# Designing a nanobody against a DUF2249 protein

The target is a DUF2249 domain-containing protein from Betaproteobacteria.

Target sequence: MNATTIDRIVVPTVPREQRHATIFARFDALAVGGAFEILNDHDPMPLYFQFDQLRAGQFTWDYLQRGPEEFLVRIGRTRAGAAAGAVENCGDDSTSGCACSGT

Starting nanobody, numbered sequentially: QVQLQQSGGGLVQAGGSLRLSCAASGRTLDSYFMGWFRQAPGKEREFVGGISWGGGSPTYADSVRGRFTISRDDAKATVYLQMNSLKPEDTAVYYCATVRTSSSGTVTAGNLIWGQGTQVTVSS

Folding the sequences together gives this model.
Amino acid sequence: MNATTIDRIVVPTVPREQRHATIFARFDALAVGGAFEILNDHDPMPLYFQFDQLRAGQFTWDYLQRGPEEFLVRIGRTRAGAAAGAVENCGDDSTSGCACSGT
Amino acid sequence: QVQLQQSGGGLVQAGGSLRLSCAASGRTLDSYFMGWFRQAPGKEREFVGGISWGGGSPTYADSVRGRFTISRDDAKATVYLQMNSLKPEDTAVYYCATVRTSSSGTVTAGNLIWGQGTQVTVSS
């Protein structure tokens, strides 16, 4: 039986200008291995592209329900934040400053 | 492997119209979203609009709602962006993109596929 304590954001109830900040703050508060859900009235693919740009390699994205009227997505955290680009990042628990290259 | 081939674009005067195309080829995906994005010099890439193969109405960014229209031709696996009432602020490189998903709906990093980009320039 699934637990009823699902961490979920109902996106249409969040003012449009606050959606990005609200969703990313929830993600950044996740422990590694944690997840939350978003429920939206249209495909949230624009948000996926923002995660791909801003949190590349740090998240998972699973469509649990794919429309046509409701889109339910589970967003999980796979590791702590990393800086983009050539910055070497060797710490954990930070959303900035450090990305360790895994080879 | 899905590949995206863009066509259309070019130079147009303000108030004019252009139609962009994005054709998908390669392995067929049962459920994926085709999005349009644009990036002006010195700015971040922004979402313009998109349409799902699984159904539903097209989605638009507020900055283009009412002026741009997205449609699809499923037989050709092609999505169109009809841009009307163009403004100089619409000048950008336009990209189509899709996210390849498994049949379970899982998306991972590296499944984001971009078209090659096309320049749209709107002169005053």

All structures and binding outcomes here are computed predictions, not measurements.

## The binder loops facing target M45 and Y63

If we make F33L, G35I, G56T and A97S in the binder, is it predicted to hold the target any differently? Yes, it loses much of its hold, and no reliable pose emerges. In the starting design, binder F33 rests against target D43 and M45, and A97 against target F49, while both glycines only graze the target. A lost aromatic ring or crowding at 35 could be responsible, but this trial cannot separate them.

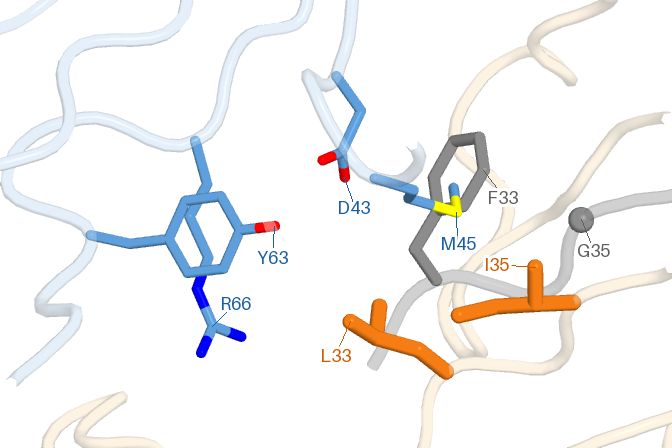
F33L and G35I near target D43, M45, Y63 and R66, with old side chains gray, new ones orange and target residues blue. Dashes in these pictures mark polar contacts in a single prediction; the text counts only contacts that most of the models share.

Is the combination S31H, A97T, T101K and S104D a predicted upgrade? No, a downgrade, with an uncertain binding position. Binder T101 originally lies against target Y63, while S31 brushes target R66 and S104 brushes Y63. Lysine at 101 may bring an unwelcome positive charge toward R66, though any of the changes could contribute.

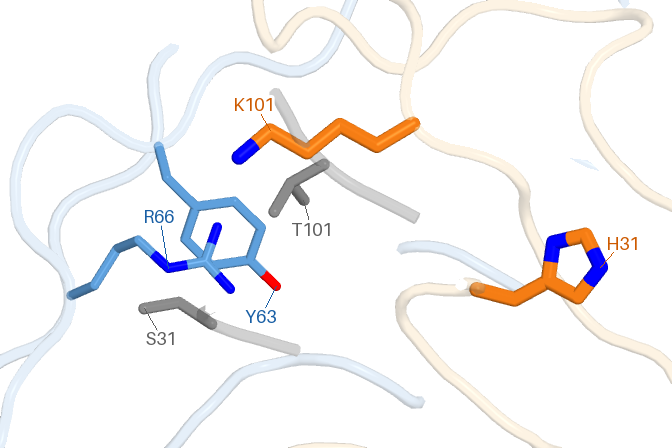
T101K and S31H beside target Y63 and R66.

Is V107F bad news for predicted binding? Yes, binding suffers, and the variant cannot be placed reliably. Binder V107 nestles among target Y48, W61 and Y63, and its backbone hydrogen-bonds to that of W61. Phenylalanine is also hydrophobic, so the likely problem is a ring too large for the space.

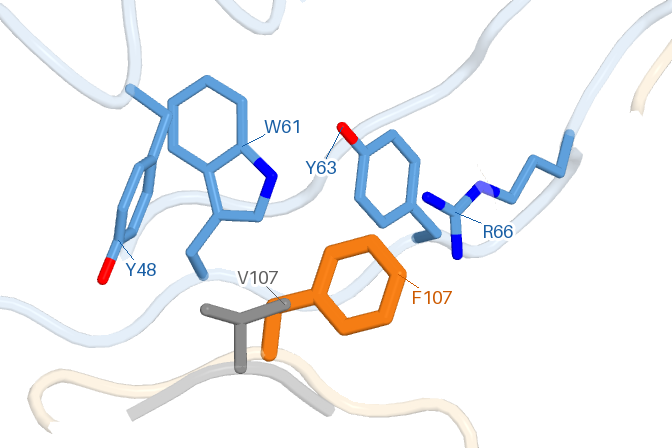
V107F, laid onto the earlier design's pose, with target Y48, W61, Y63 and R66.

How is predicted binding affected by S31T, F33I and V107N? Very negatively, leaving no trustworthy pose. Asparagine puts a polar amide where valine meets the target's aromatic rings, and isoleucine removes the binder ring that covers target M45. Either seems more consequential than altering the faint contact at 31.

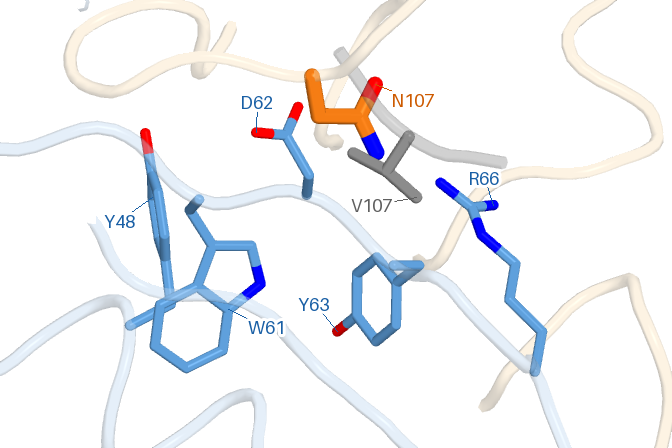
V107N with target Y48, W61, D62, Y63 and R66.

Suppose G56W, T101E and T106Y are introduced: what happens to binding? It is predicted to weaken sharply, and the arrangement becomes uncertain. Binder T106 hydrogen-bonds to target D62, a link that the much longer tyrosine may not reproduce. The trial also puts a charge against target Y63 and a large ring near target P68, so the cause is unresolved.

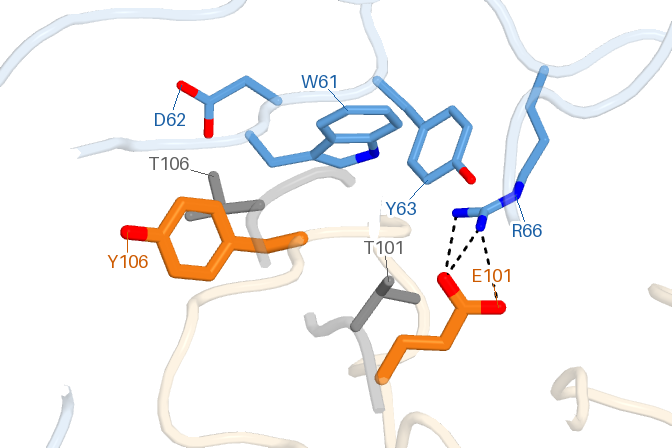
T106Y and T101E with target W61, D62, Y63 and R66.

## The surface from target Y48 to R66

If we swap in L112I, does the binder's predicted hold change? Not really, so the starting design stays. Isoleucine meets target Y48, F49 and D52 just as leucine does, suggesting that this spot tolerates a different branching pattern.

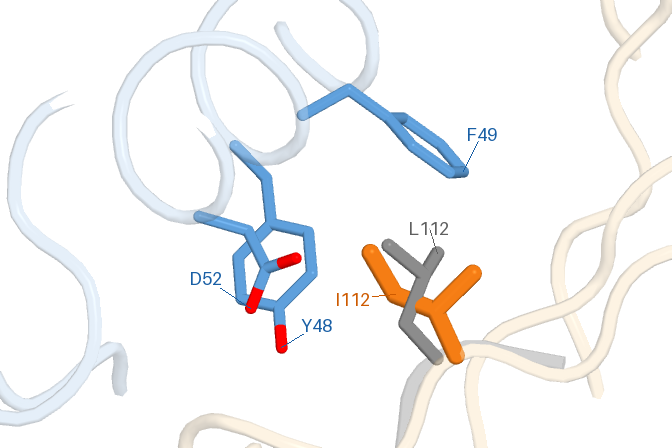
L112I against target Y48, F49 and D52.

Do S31D, Y32W, G56M and V99I add up to a predicted upgrade? No, more of a sidegrade, and they are not kept. Binder positions 31 and 32 still only skim target R66. Methionine at 56 reaches target E69, whereas isoleucine at 99 keeps valine's contacts with target M45 and Y48 but loses F49. These effects may cancel, or each may be small.

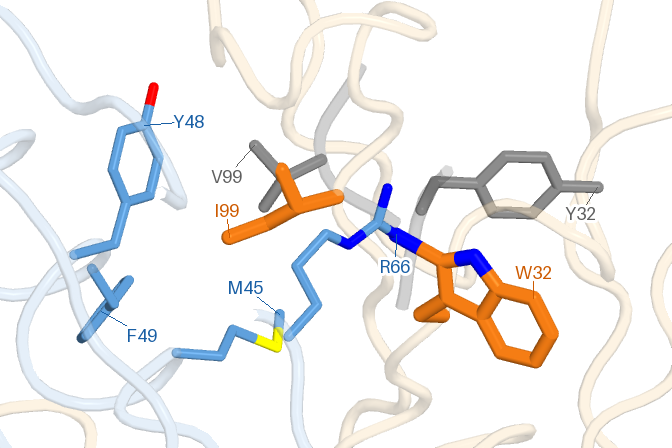
V99I and Y32W with target M45, Y48, F49 and R66.

Does T101I spell trouble for predicted binding? No, good news: binding rises, and this becomes the best design so far. Threonine touches target Y63, while isoleucine reaches both Y63 and R66. Binder Y32 also gains a hydrogen bond to target D43 and settles against D43 and M45. A larger nonpolar side chain probably suits the tyrosine ring and the arginine's hydrocarbon stem, and may help seat the neighboring loop.

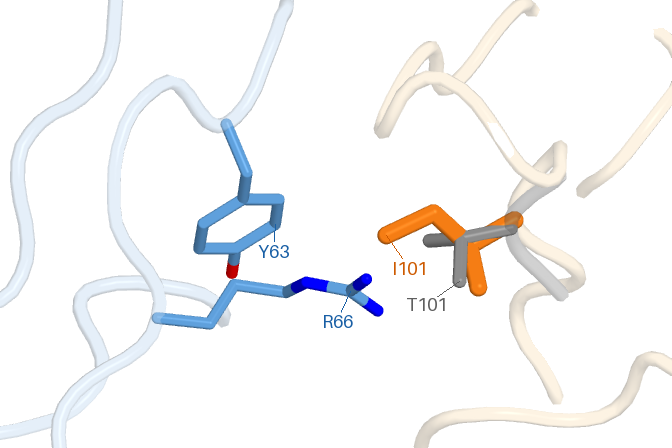
T101I beside target Y63 and R66.

How do F33Y, S52R, T108D and A109P affect predicted binding? Positively, and all four join T101I in the best design so far. Binder position 33 stays aromatic and adds target F49 to its contact with M45. Position 52, previously without a stable partner, now reaches target D43 with a complementary positive charge.

At binder 108, the backbone hydrogen bond with target Y48 survives. Proline at 109 meets target F59, where alanine only brushed Y48 and D52, though binder L112 loses contact with Y48. Several of these new contacts could help, and no change can take the credit alone.

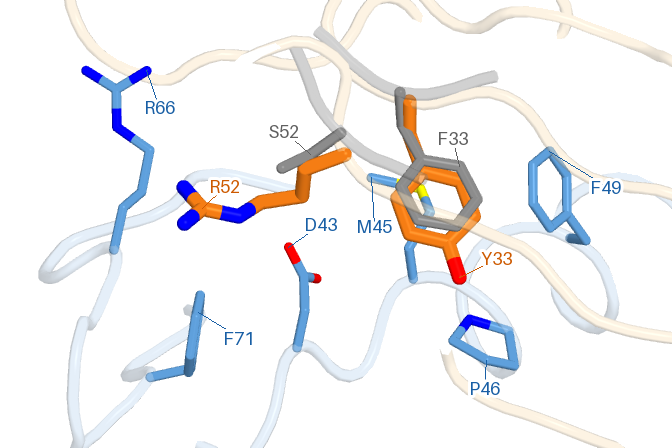
F33Y and S52R with target D43, M45, P46, F49, R66 and F71.

## Binder position 33 and the CDR3 backbone

Suppose the best design so far receives Y33N, G35S and T106I: what follows? Binding is expected to fall steeply, with no dependable pose. Asparagine lacks the broad ring that binder Y33 lays on target M45 and F49, and isoleucine lacks the hydroxyl that T106 can offer target D62. Either loss could matter, as could a side chain at 35, close to target F49.

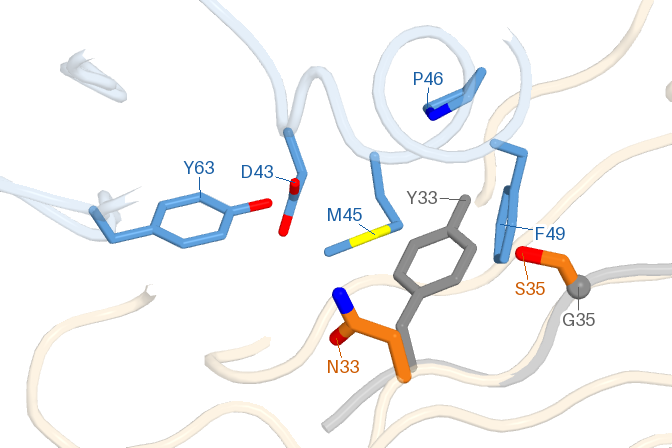
Y33N and G35S, laid onto the earlier design's pose, with target D43, M45, P46, F49 and Y63.

With Y33N, G105I, T106K and G110K, does the predicted grip differ? Yes, it is far weaker, and the binder's placement is unclear. Besides altering 33 and 106 again, this trial replaces binder glycines whose backbones are involved in hydrogen bonds, G105 with target Y63 and G110 with target D52. Glycine allows backbone shapes that other residues resist, so larger replacements may distort the loop.

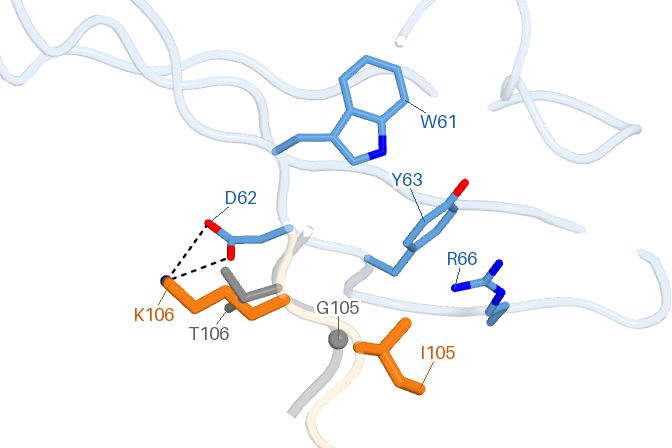
G105I and T106K with target W61, D62, Y63 and R66.

Is the set G35Y, G105R, V107T and D108A an upgrade in the prediction? No, a major downgrade that yields no credible pose. Binder positions 105, 107 and 108 make backbone hydrogen bonds with target Y63, W61 and Y48 respectively. Threonine matches valine's shape but adds polarity among those rings, and both glycines give way to bulky residues. Any of these could upset the fit.

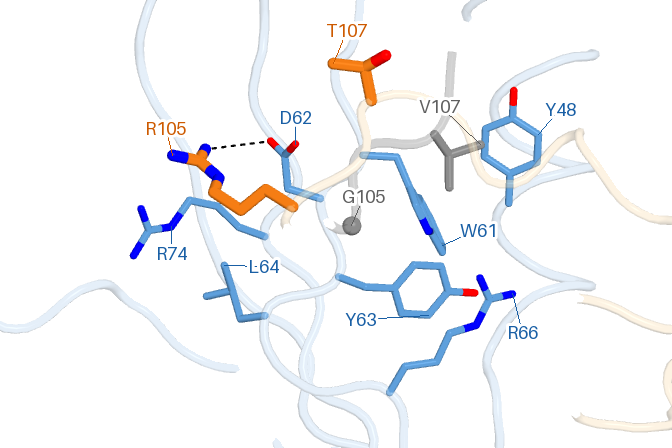
G105R and V107T with target Y48, W61, D62, Y63, L64, R66 and R74.

## The patches around target D52 and D43

Are Y33G, D108T, P109R and L112Y bad news for predicted binding? Yes, it suffers badly, and no pose is convincing. The binder gives up its ring at 33 and the proline touching target F59, and adds bulk at 112 beside target F49 and D52. D108T merely restores the starting residue, making it a less obvious suspect.

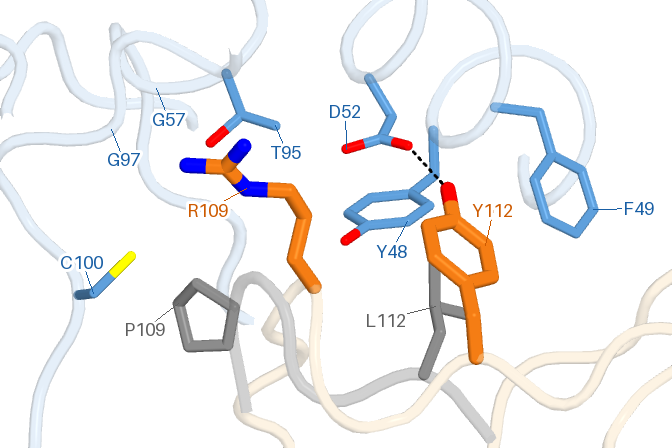
L112Y and P109R with target Y48, F49, D52, G57, T95, G97 and C100.

What do D30S, S31I and L112D do to predicted binding? They improve it, and all three are carried into the best design so far. Binder positions 30 and 31 have no lasting target contact before or after. At 112, leucine's contacts with target F49 and D52 give way to an aspartate that touches and hydrogen-bonds to target Y48.

Binder P109 also gains target Y48 and D52, and binder R45 forms a backbone hydrogen bond with target Q53. These gains may outweigh the repulsion expected between binder D112 and nearby target D52, although L112D is never tested alone.

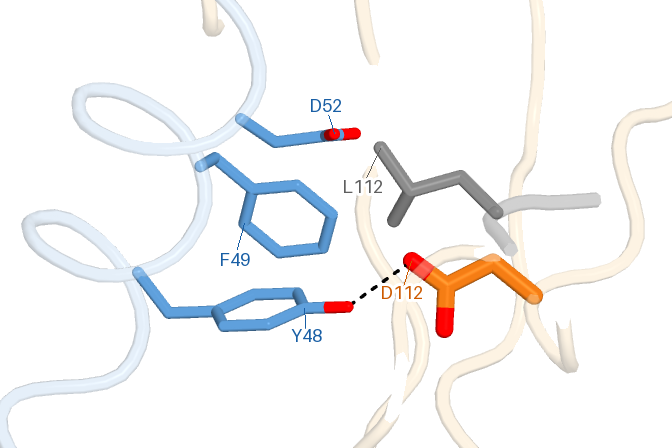
L112D beside target Y48, F49 and D52.

Suppose we introduce Y33L, I101P, T106N and P109N: how does binding respond? It is predicted to drop heavily, with the pose left in doubt. Every change alters an established contact: binder Y33 with target M45 and F49, I101 with Y63 and R66, T106 with D62, and P109 with Y48, D52 and F59. Adding one proline and removing another may also reshape CDR3.

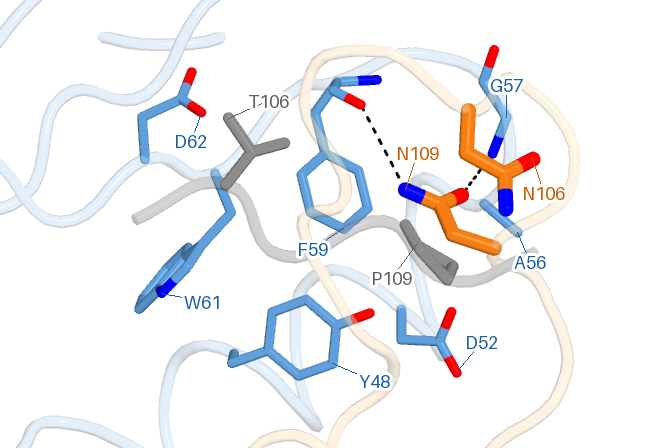
P109N and T106N with target Y48, D52, A56, G57, F59, W61 and D62.

If we swap in T59I, does the modelled hold change? Yes, it loosens. Both side chains touch target P46, but binder R52 loses its salt bridge with target D43 and its contacts with D43 and F71. The larger isoleucine may disturb the arginine's placement, so a change can keep its own contact while costing another residue its partners.

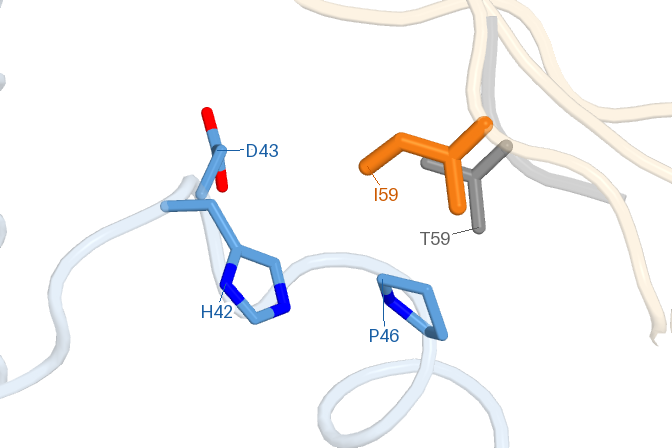
T59I with target H42, D43 and P46.

Is S103P a predicted upgrade? No, it comes out about level and is not adopted. Binder S103 has no consistent partner, and proline only grazes target R66. This part of the loop appears to accept a more rigid residue without benefiting from it.

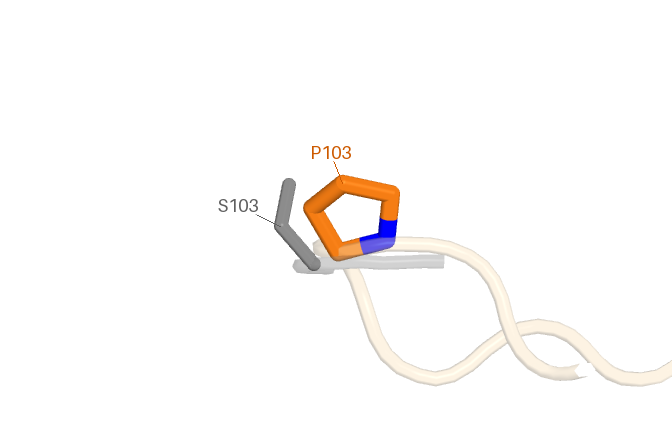
S103P, with the old binder laid onto the new pose and no target residue close enough to be drawn.

Would Y32L, Y33I and R52Y be bad news for predicted binding? Yes, it falls greatly, and the complex cannot be modelled with confidence. Binder Y32 hydrogen-bonds to target D43 and also touches M45, Y63 and R66, while binder R52 forms a salt bridge with D43. Leucine cannot make that side-chain hydrogen bond, nor tyrosine the salt bridge. Losing both, along with the ring at 33, plausibly explains the decline.

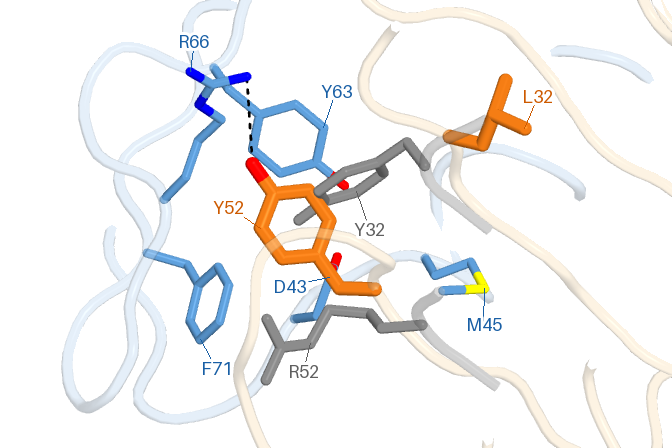
R52Y and Y32L with target D43, M45, Y63, R66 and F71.

## What this target wants from a binder

The best design overall carries D30S, S31I, F33Y, S52R, T101I, T108D, A109P and L112D. It is predicted to bind far better than the start, with a confidently modelled interface.

Final sequence: QVQLQQSGGGLVQAGGSLRLSCAASGRTLSIYYMGWFRQAPGKEREFVGGIRWGGGSPTYADSVRGRFTISRDDAKATVYLQMNSLKPEDTAVYYCATVRISSSGTVDPGNDIWGQGTQVTVSS

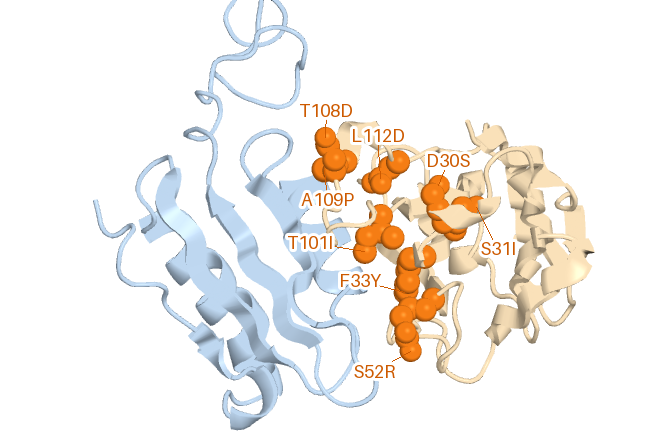
The whole final complex, with the target pale blue, the binder pale orange and side chains that differ from the start as orange spheres.

The predictions favor nonpolar cover for the target's M45, Y48, F49, W61 and Y63. On the binder, that means a compact valine at 107, isoleucine at 101, valine or possibly isoleucine at 99, and an aromatic ring at 33, supported by framework F37 and F47. Proline at 109 extends the cover to target F59. The clearest evidence comes from 101 and 107, each changed alone.

They also favor well-placed polar partners: binder Y32 and R52 for target D43, binder T106 for target D62, and binder D62 for target R16. The backbone at binder 105 and 107 should stay paired with target Y63 and W61. Position 112 accepts leucine or isoleucine, but the best design uses aspartate to hydrogen-bond with target Y48.

The predictions argue against phenylalanine at binder 107 and isoleucine at 59. They also suggest avoiding nonaromatic residues at 33, charges at 101, polar residues at 107, and replacements for G35, G105 or T106, though those warnings come only from trials with several changes at once.